Designing a minibinder against a TerB family protein

A phenylalanine on one helix of the target lies in the middle of this binding site, with leucines, a cysteine and several charged side chains around it. The target is a TerB family tellurite resistance protein from Myxococcota, and the binder is a helical minibinder of 89 residues.

Target sequence: MGLKLHRQAFVAVASVAWADGRLSNGESVGLLRAARESGIEGQDFEALETAVQAGVKLDDFDPSQLTDWEKAFAYAIAVFVAKLDGVVNPAESESLTALGAVLELPDLKLEAAASSAFDVACLPGGHRPDKYDFDALNTRLKEKLPSLRPGPDE

Starting binder: SREERREELLKRLKEFSEKHREAFLKAIKEAEETGDDKELVKAQKNMLEDGMKLFIEIRKIGDDELFEKLRKAAFDLDDLIIEFEERRQ

Modelled complex:
């Protein structure tokens, strides 16, 4: 619930959202809301907000900063931002594939993360970036990826 | 009409559940027999693709009951995977 995600998780999401050279308002709202609800605050949030507005590429992402749990969570948020809050385009689909490769999680775990994002989108209002329930996503990921669950201090 | 669209989506939801249950069970059996998860990954990708198409159509009519049915269908399929993962540990 009060799980903190490393800022790099949102660099990964942003790179997917920027895949076609622009960032929609819905993608920006969803991304920054997810970051805030995941514990990004203060200078880290301001830095993320600035980077999101300037543009983010996958090369900006450092996966070594993330636990496997954070990688799965980042992938799930990226699926939501790219596929579930708007019209899917080929550049975002290609970027999701590239992100998946960089994360180096087993494909079955990436699909479980994507499926979790979908499950939550089916909740009331879940198709809207301002209503998507990231706490429910956290719960669903724990159910489907128990081996990746964070320890008490993560 | 909205009622005609709703009836069509209910039919597609039933077909979605039947199609992907069969595909999941077949893919799970192959993973058990070979130790290779490729068909299981493919089955999950196919289910998610079909589910997203249904999601978009349900969103167009704004029917919360249909969203709930889609969610339950997806959860029932997910249970097959979760049970399989528990068995092979």
């Amino acid at each position: 619930m009060g799980l903190k995600l490393h800022r790099q998780a949102f660099v990964a999401v942003a790179s997917v959202a920027w895949a076609d050279g622009r960032l929609s308002n819905g993608e920006s709202v969803g991304l920054l809301r997810a970051a805030r609800e995941s514990g990004i605050e203060g200078q880290d949030f301001e830095a993320l907000e600035t980077a999101v507005q300037a543009g983010v590429k996958l090369d900006d992402f450092d996966p070594s900063q993330l636990t496997d749990w954070e990688k799965a969570f980042a992938y799930a948020i990226a699926v939501f931002v790219a596929k579930l809050d708007g019209v899917v385009n080929p550049a975002e689909s290609e970027s999701l594939t590239a992100l998946g490769a960089v994360l180096e999680l087993p494909d079955l775990k990436l699909e479980a993360a994507a499926s979790s994002a979908f499950d939550v989108a089916c909740l009331p209002g879940g198709h809207r970036p301002d209503k998507y329930d990231f706490d429910a996503l956290n719960t669903r990921l724990k159910e489907k990826l128990p081996s990746l669950r964070p320890g008490p201090d993560e | 009409s909205r009622e005609e669209r709703r009836e069509e989506l209910l039919k597609r939801l039933k077909e979605f559940s039947e199609k992907h249950r069969e595909a999941f069970l077949k893919a799970i059996k192959e993973a058990e027999e070979t130790g290779d998860d490729k068909e299981l990954v493919k089955a999950q990708k196919n289910m998610l693709e079909d589910g997203m198409k249904l999601f978009i159509e349900i969103r167009k009519i704004g029917d919360d009951e249909l969203f709930e049915k889609l969610r339950k269908a997806a959860f029932d399929l997910d249970d097959l995977i979760i049970e399989f993962e528990e068995r092979r540990q």

The binder's second and third helices meet over that phenylalanine, Phe118. All structures and outcomes here are computed, not measured. Each variant is built on the best design so far, called the template, and compared with it.

The Ile82Glu variant of the binder gains predicted affinity. On the third helix, isoleucine only grazes the target's Lys144, while glutamate lies at the edge of target residues Arg140, Glu143 and Lys144. An acid plausibly suits this mostly basic patch, but the benefit may be indirect, since the binder's Arg71 also gains a salt bridge and a backbone hydrogen bond to the target's Asp119. This variant becomes the template.

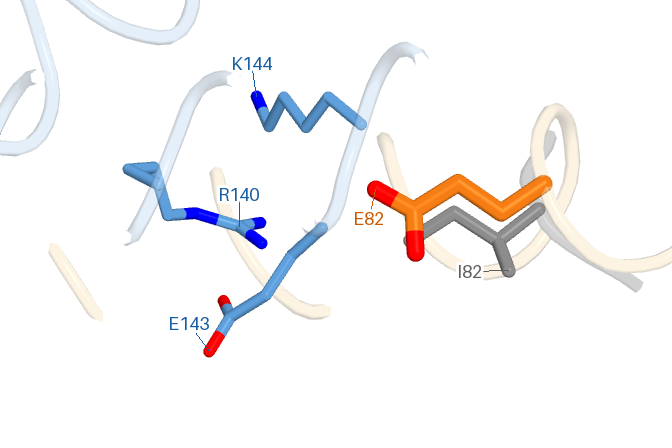
Ile82Glu, with the old side chain in gray, the new one in orange and the target's Arg140, Glu143 and Lys144 in blue. The close-ups each come from a single predicted structure, whose polar contacts are dashed; only those that persist from model to model count as bonds in the text.

Glu82Lys is predicted to be unfavorable for binding. Lysine finds no lasting partner, perhaps because the basic patch repels it, and the binder's Arg71 loses both polar links to the target's Asp119. Glutamate stays.

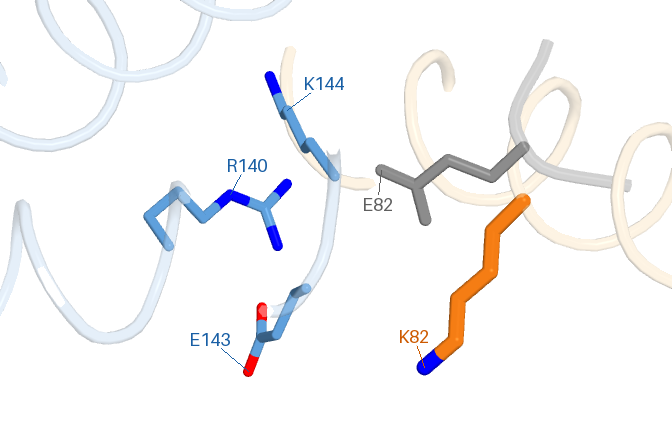
Glu82Lys near the target's Arg140, Glu143 and Lys144.

The binder bearing Phe55Met is expected to engage the target about as tightly as the template does. The ring, on the second helix, touches target residues Leu84, Phe118, Ala121, Cys122 and His127, whereas methionine reaches only Phe118 and Ala121. That smaller hydrophobic contact may be enough, but with nothing gained, phenylalanine is kept.

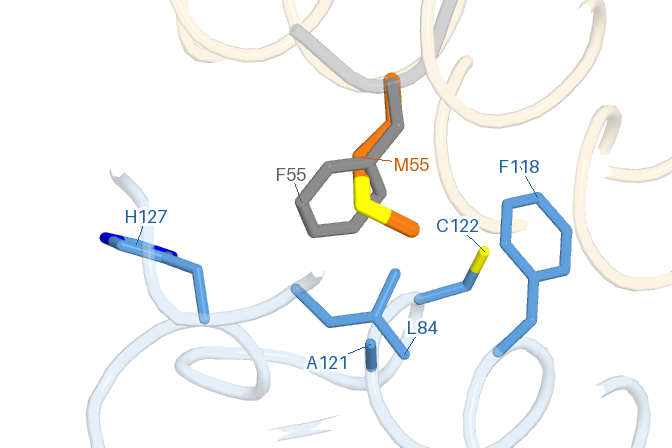
Phe55Met among the target's Leu84, Phe118, Ala121, Cys122 and His127.

Should Lys45Met and Ile81Asp be made together, predicted recognition of the target deteriorates sharply. Methionine rests against the target's Glu111 as lysine did, but without a complementary charge, and the binder's nearby Leu40, Val41 and Gln44 each lose a contact. Binder position 81 has no stable target contact either way, though aspartate could weaken the third helix. Either substitution could be responsible, and both are dropped.

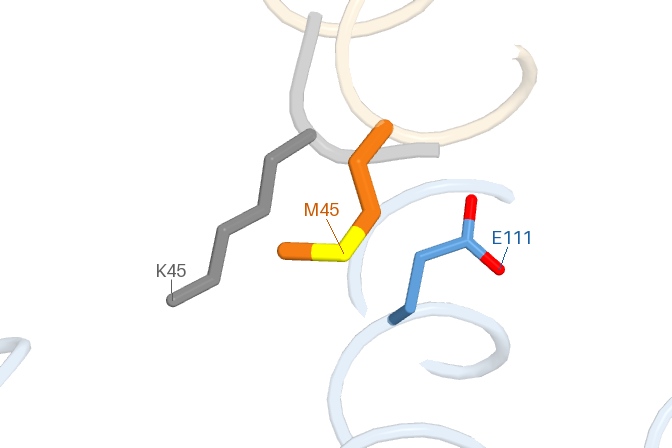
Lys45Met beside the target's Glu111.

With Arg71Asn introduced, the binder's computed affinity falls steeply. Arginine reaches from the third helix to the target's Asp119, Cys122 and Leu123, bonding to both the side chain and the backbone of Asp119. Asparagine keeps only the Cys122 contact, probably because it is too short and lacks the charge to do the rest. Arginine remains.

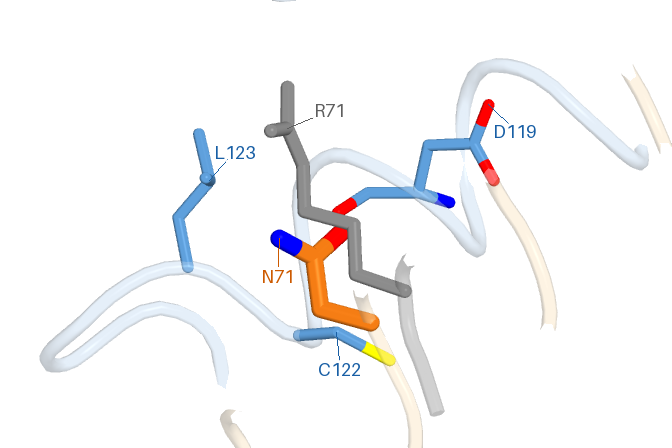
Arg71Asn with the target's Asp119, Cys122 and Leu123.

The Phe67Val variant roughly keeps its predicted affinity. Valine at this third-helix position still touches the target's Cys122, which suggests that a large ring is unnecessary here. The template is unchanged.

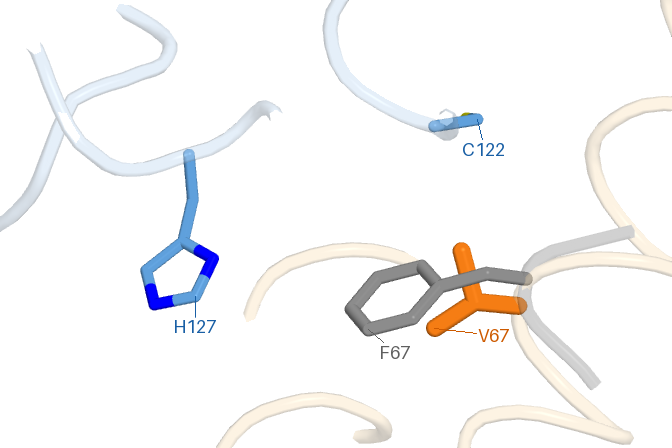
Phe67Val near the target's Cys122 and His127.

Gln44Leu is modelled as about neutral for binding. On the second helix, leucine lies against the target's Glu111 just as glutamine does. Making the side chain nonpolar finds it no new partner, and the substitution is not kept.

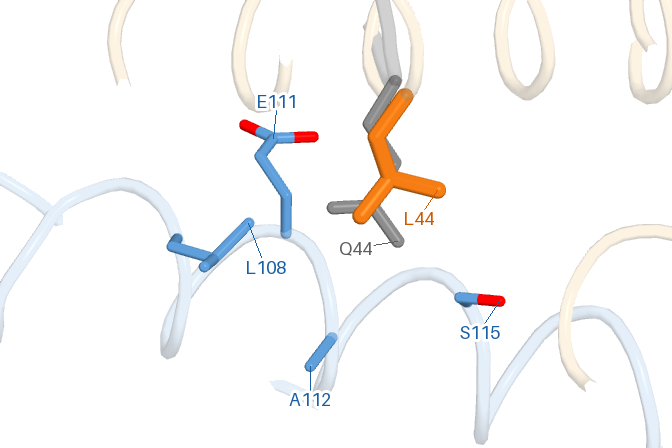
Gln44Leu facing the target's Leu108, Glu111, Ala112 and Ser115.

The binder bearing Leu48Ile and Asp64Met is predicted to engage the target far less tightly than the template does. On the second helix, isoleucine retains leucine's contacts with the target's Ala114 and Ser115 but loses Phe118. On the third, methionine settles against the target's Pro124, which aspartate only brushed. Isoleucine's branching near the backbone may fit poorly, or the aspartate may help stabilize its helix. The two effects cannot be separated, and neither substitution goes forward.

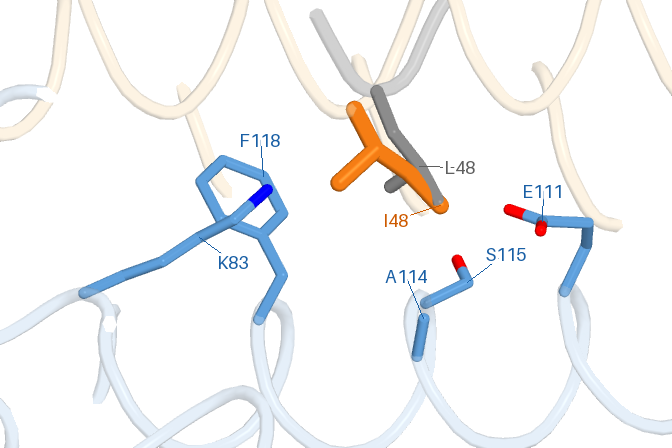
Leu48Ile with the target's Ala114, Ser115 and Phe118 among the surrounding residues.

Should Arg59Tyr and Ile81Leu be combined, recognition of the target is expected to worsen greatly. Tyrosine, on the second helix, keeps arginine's contact with the target's His127 and adds Gly86, while binder position 81 still has no regular partner. Elsewhere, the binder's Arg71 loses its packing and backbone hydrogen bond with the target's Asp119. That shift may contribute, but it cannot be assigned to one substitution, and the pair is discarded.

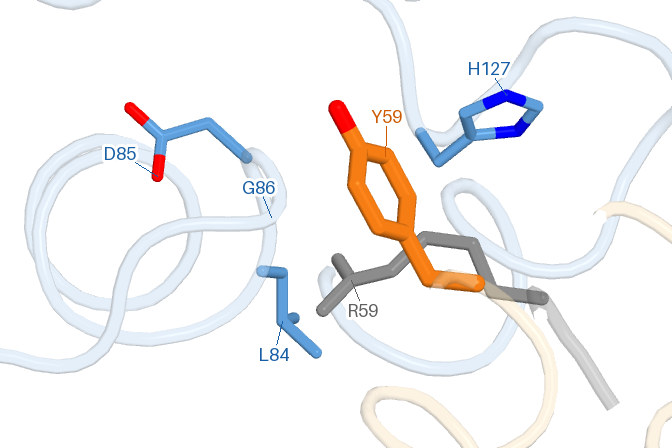
Arg59Tyr beside the target's Leu84, Asp85, Gly86 and His127.

With Phe67Ala and Glu82Met introduced, modelled affinity holds about steady. Alanine nearly loses touch with the target's Cys122, while methionine leans on the target's Lys144, which glutamate only skimmed. Packing may therefore be able to stand in for negative charge at binder position 82, at least in this pairing. The template stays as it is.

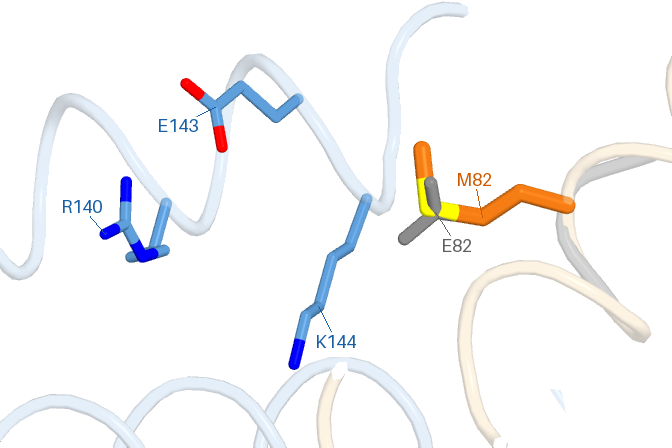
Glu82Met near the target's Arg140, Glu143 and Lys144.

The variant with Gln44Tyr and Phe67Leu gains predicted affinity. Where glutamine touched only the target's Glu111, tyrosine spreads across Leu108, Glu111, Ala112 and Ser115. Leucine makes only a faint contact with the target's Cys122, and the binder's Arg59 gains a hydrogen bond to the target's His127. The tyrosine's broad face is the likelier source of the gain, since earlier variants with a smaller residue 67 were neutral, but neither substitution is tested alone. Both enter the template.

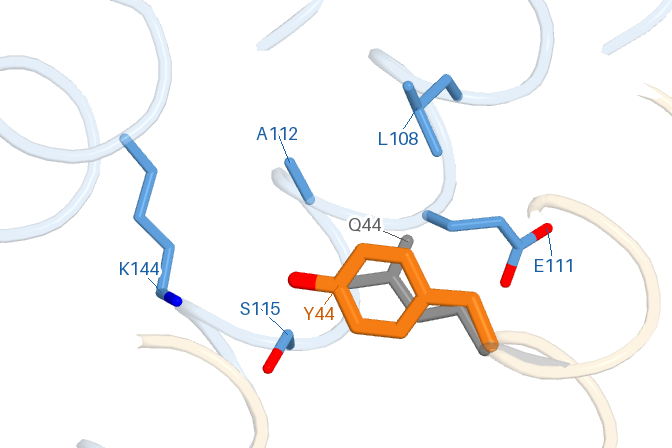
Gln44Tyr with the target's Leu108, Glu111, Ala112, Ser115 and Lys144.

Phe75Val is predicted to be roughly neutral for binding. The ring, on the third helix, rests on the target's Arg140, while valine only just reaches Arg140 and Asp119. The binder's Arg71 also loses its salt bridge, so that one link appears dispensable in this setting. Valine is not adopted.

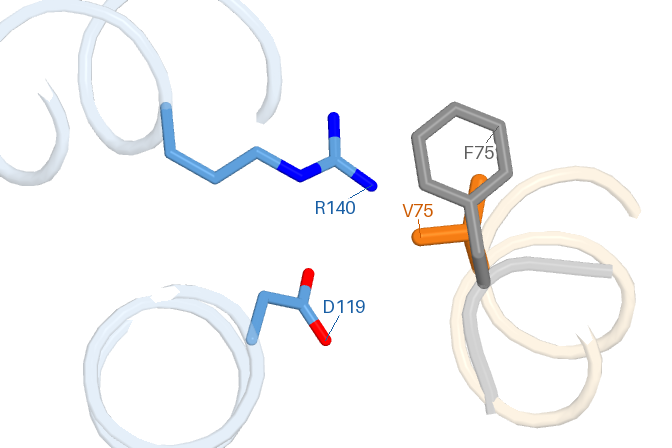
Phe75Val near the target's Asp119 and Arg140.

The binder bearing Leu70Ile and Phe75Asn is computed to hold the target about as tightly as the template does. Isoleucine preserves leucine's contact with the target's Phe118, and asparagine trades packing against the target's Arg140 for hydrogen bonds to Asp119 and Lys144. Polar contacts seem a fair exchange on this charged surface, but the template stands.

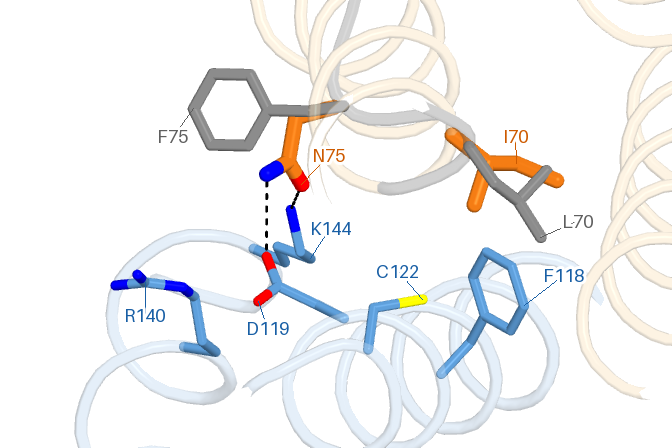
Leu70Ile and Phe75Asn with the target's Phe118, Asp119, Cys122, Arg140 and Lys144.

Should Gly51Phe and Asp78Lys be made, predicted recognition deteriorates severely. On the second helix, phenylalanine presses against the target's Phe118 and Cys122, where glycine scarcely met Phe118. On the third, lysine keeps aspartate's hydrogen bond to the target's Ser115 but swaps a salt bridge with Lys144 for one with Asp119. These contacts alone do not explain the loss. Crowding by the new ring and repulsion from the basic patch are both possible, and neither substitution is retained.

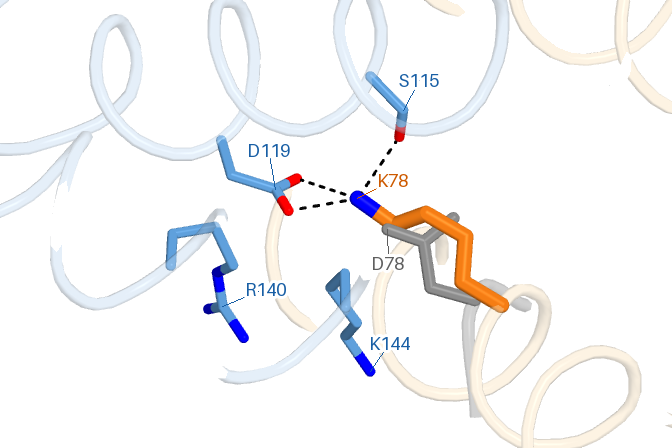
Asp78Lys among the target's Ser115, Asp119, Arg140 and Lys144.

With Lys45Trp introduced, expected affinity stays about level. Tryptophan lies against the target's Glu111 as lysine does, and the binder's Glu49 gains a salt bridge to the target's Lys83. A positive charge at binder position 45 thus seems optional, which casts some suspicion on Ile81Asp in the earlier pair. The template keeps lysine.

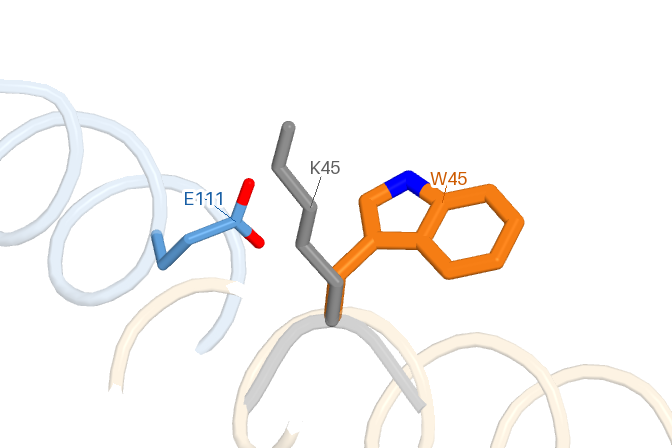
Lys45Trp beside the target's Glu111.

The best design overall carries Gln44Tyr, Phe67Leu and Ile82Glu. It is predicted to bind better than the starting design, and its interface is modelled with confidence.

Final binder: SREERREELLKRLKEFSEKHREAFLKAIKEAEETGDDKELVKAYKNMLEDGMKLFIEIRKIGDDELLEKLRKAAFDLDDLIEEFEERRQ

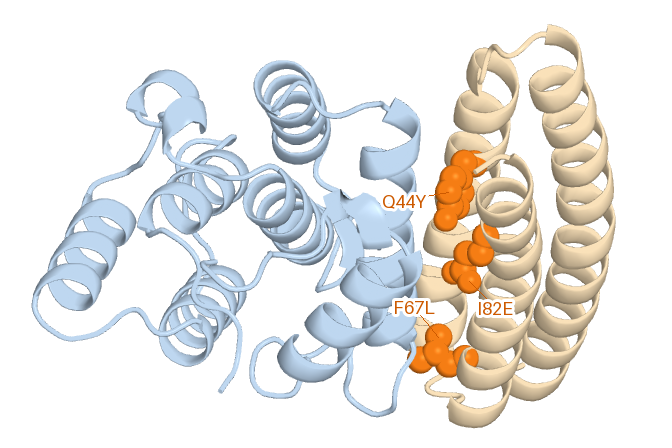
The final complex, with the target in pale blue, the binder in pale orange and the binder's substituted Tyr44, Leu67 and Glu82 as orange spheres.

For this target, the predictions favor a binder with a hydrophobic center and well-matched edges. The binder's Met52, Phe55, Leu70 and Ala74 cover the target's Phe118, with Leu48 alongside, and a broad tyrosine at binder position 44 appears to extend the interface along the target's helix. A long, positive arginine at binder position 71, reaching the target's Asp119, has the clearest support from a single substitution. Facing the target's Lys144, the preferred design places the acidic Asp78 and Glu82, although methionine seems acceptable at 82. Binder positions 67 and 75 tolerate varied side chains, while 55 accepts methionine and 45 tryptophan.

The predictions argue against lysine at binder position 82 and against shortening Arg71 to asparagine. They also strongly disfavor Lys45Met with Ile81Asp, Leu48Ile with Asp64Met, Arg59Tyr with Ile81Leu, and Gly51Phe with Asp78Lys, though only as pairs. Both variants that replace the binder's Ile81 fare badly, so it is prudent to keep that residue even though it makes no lasting contact with the target.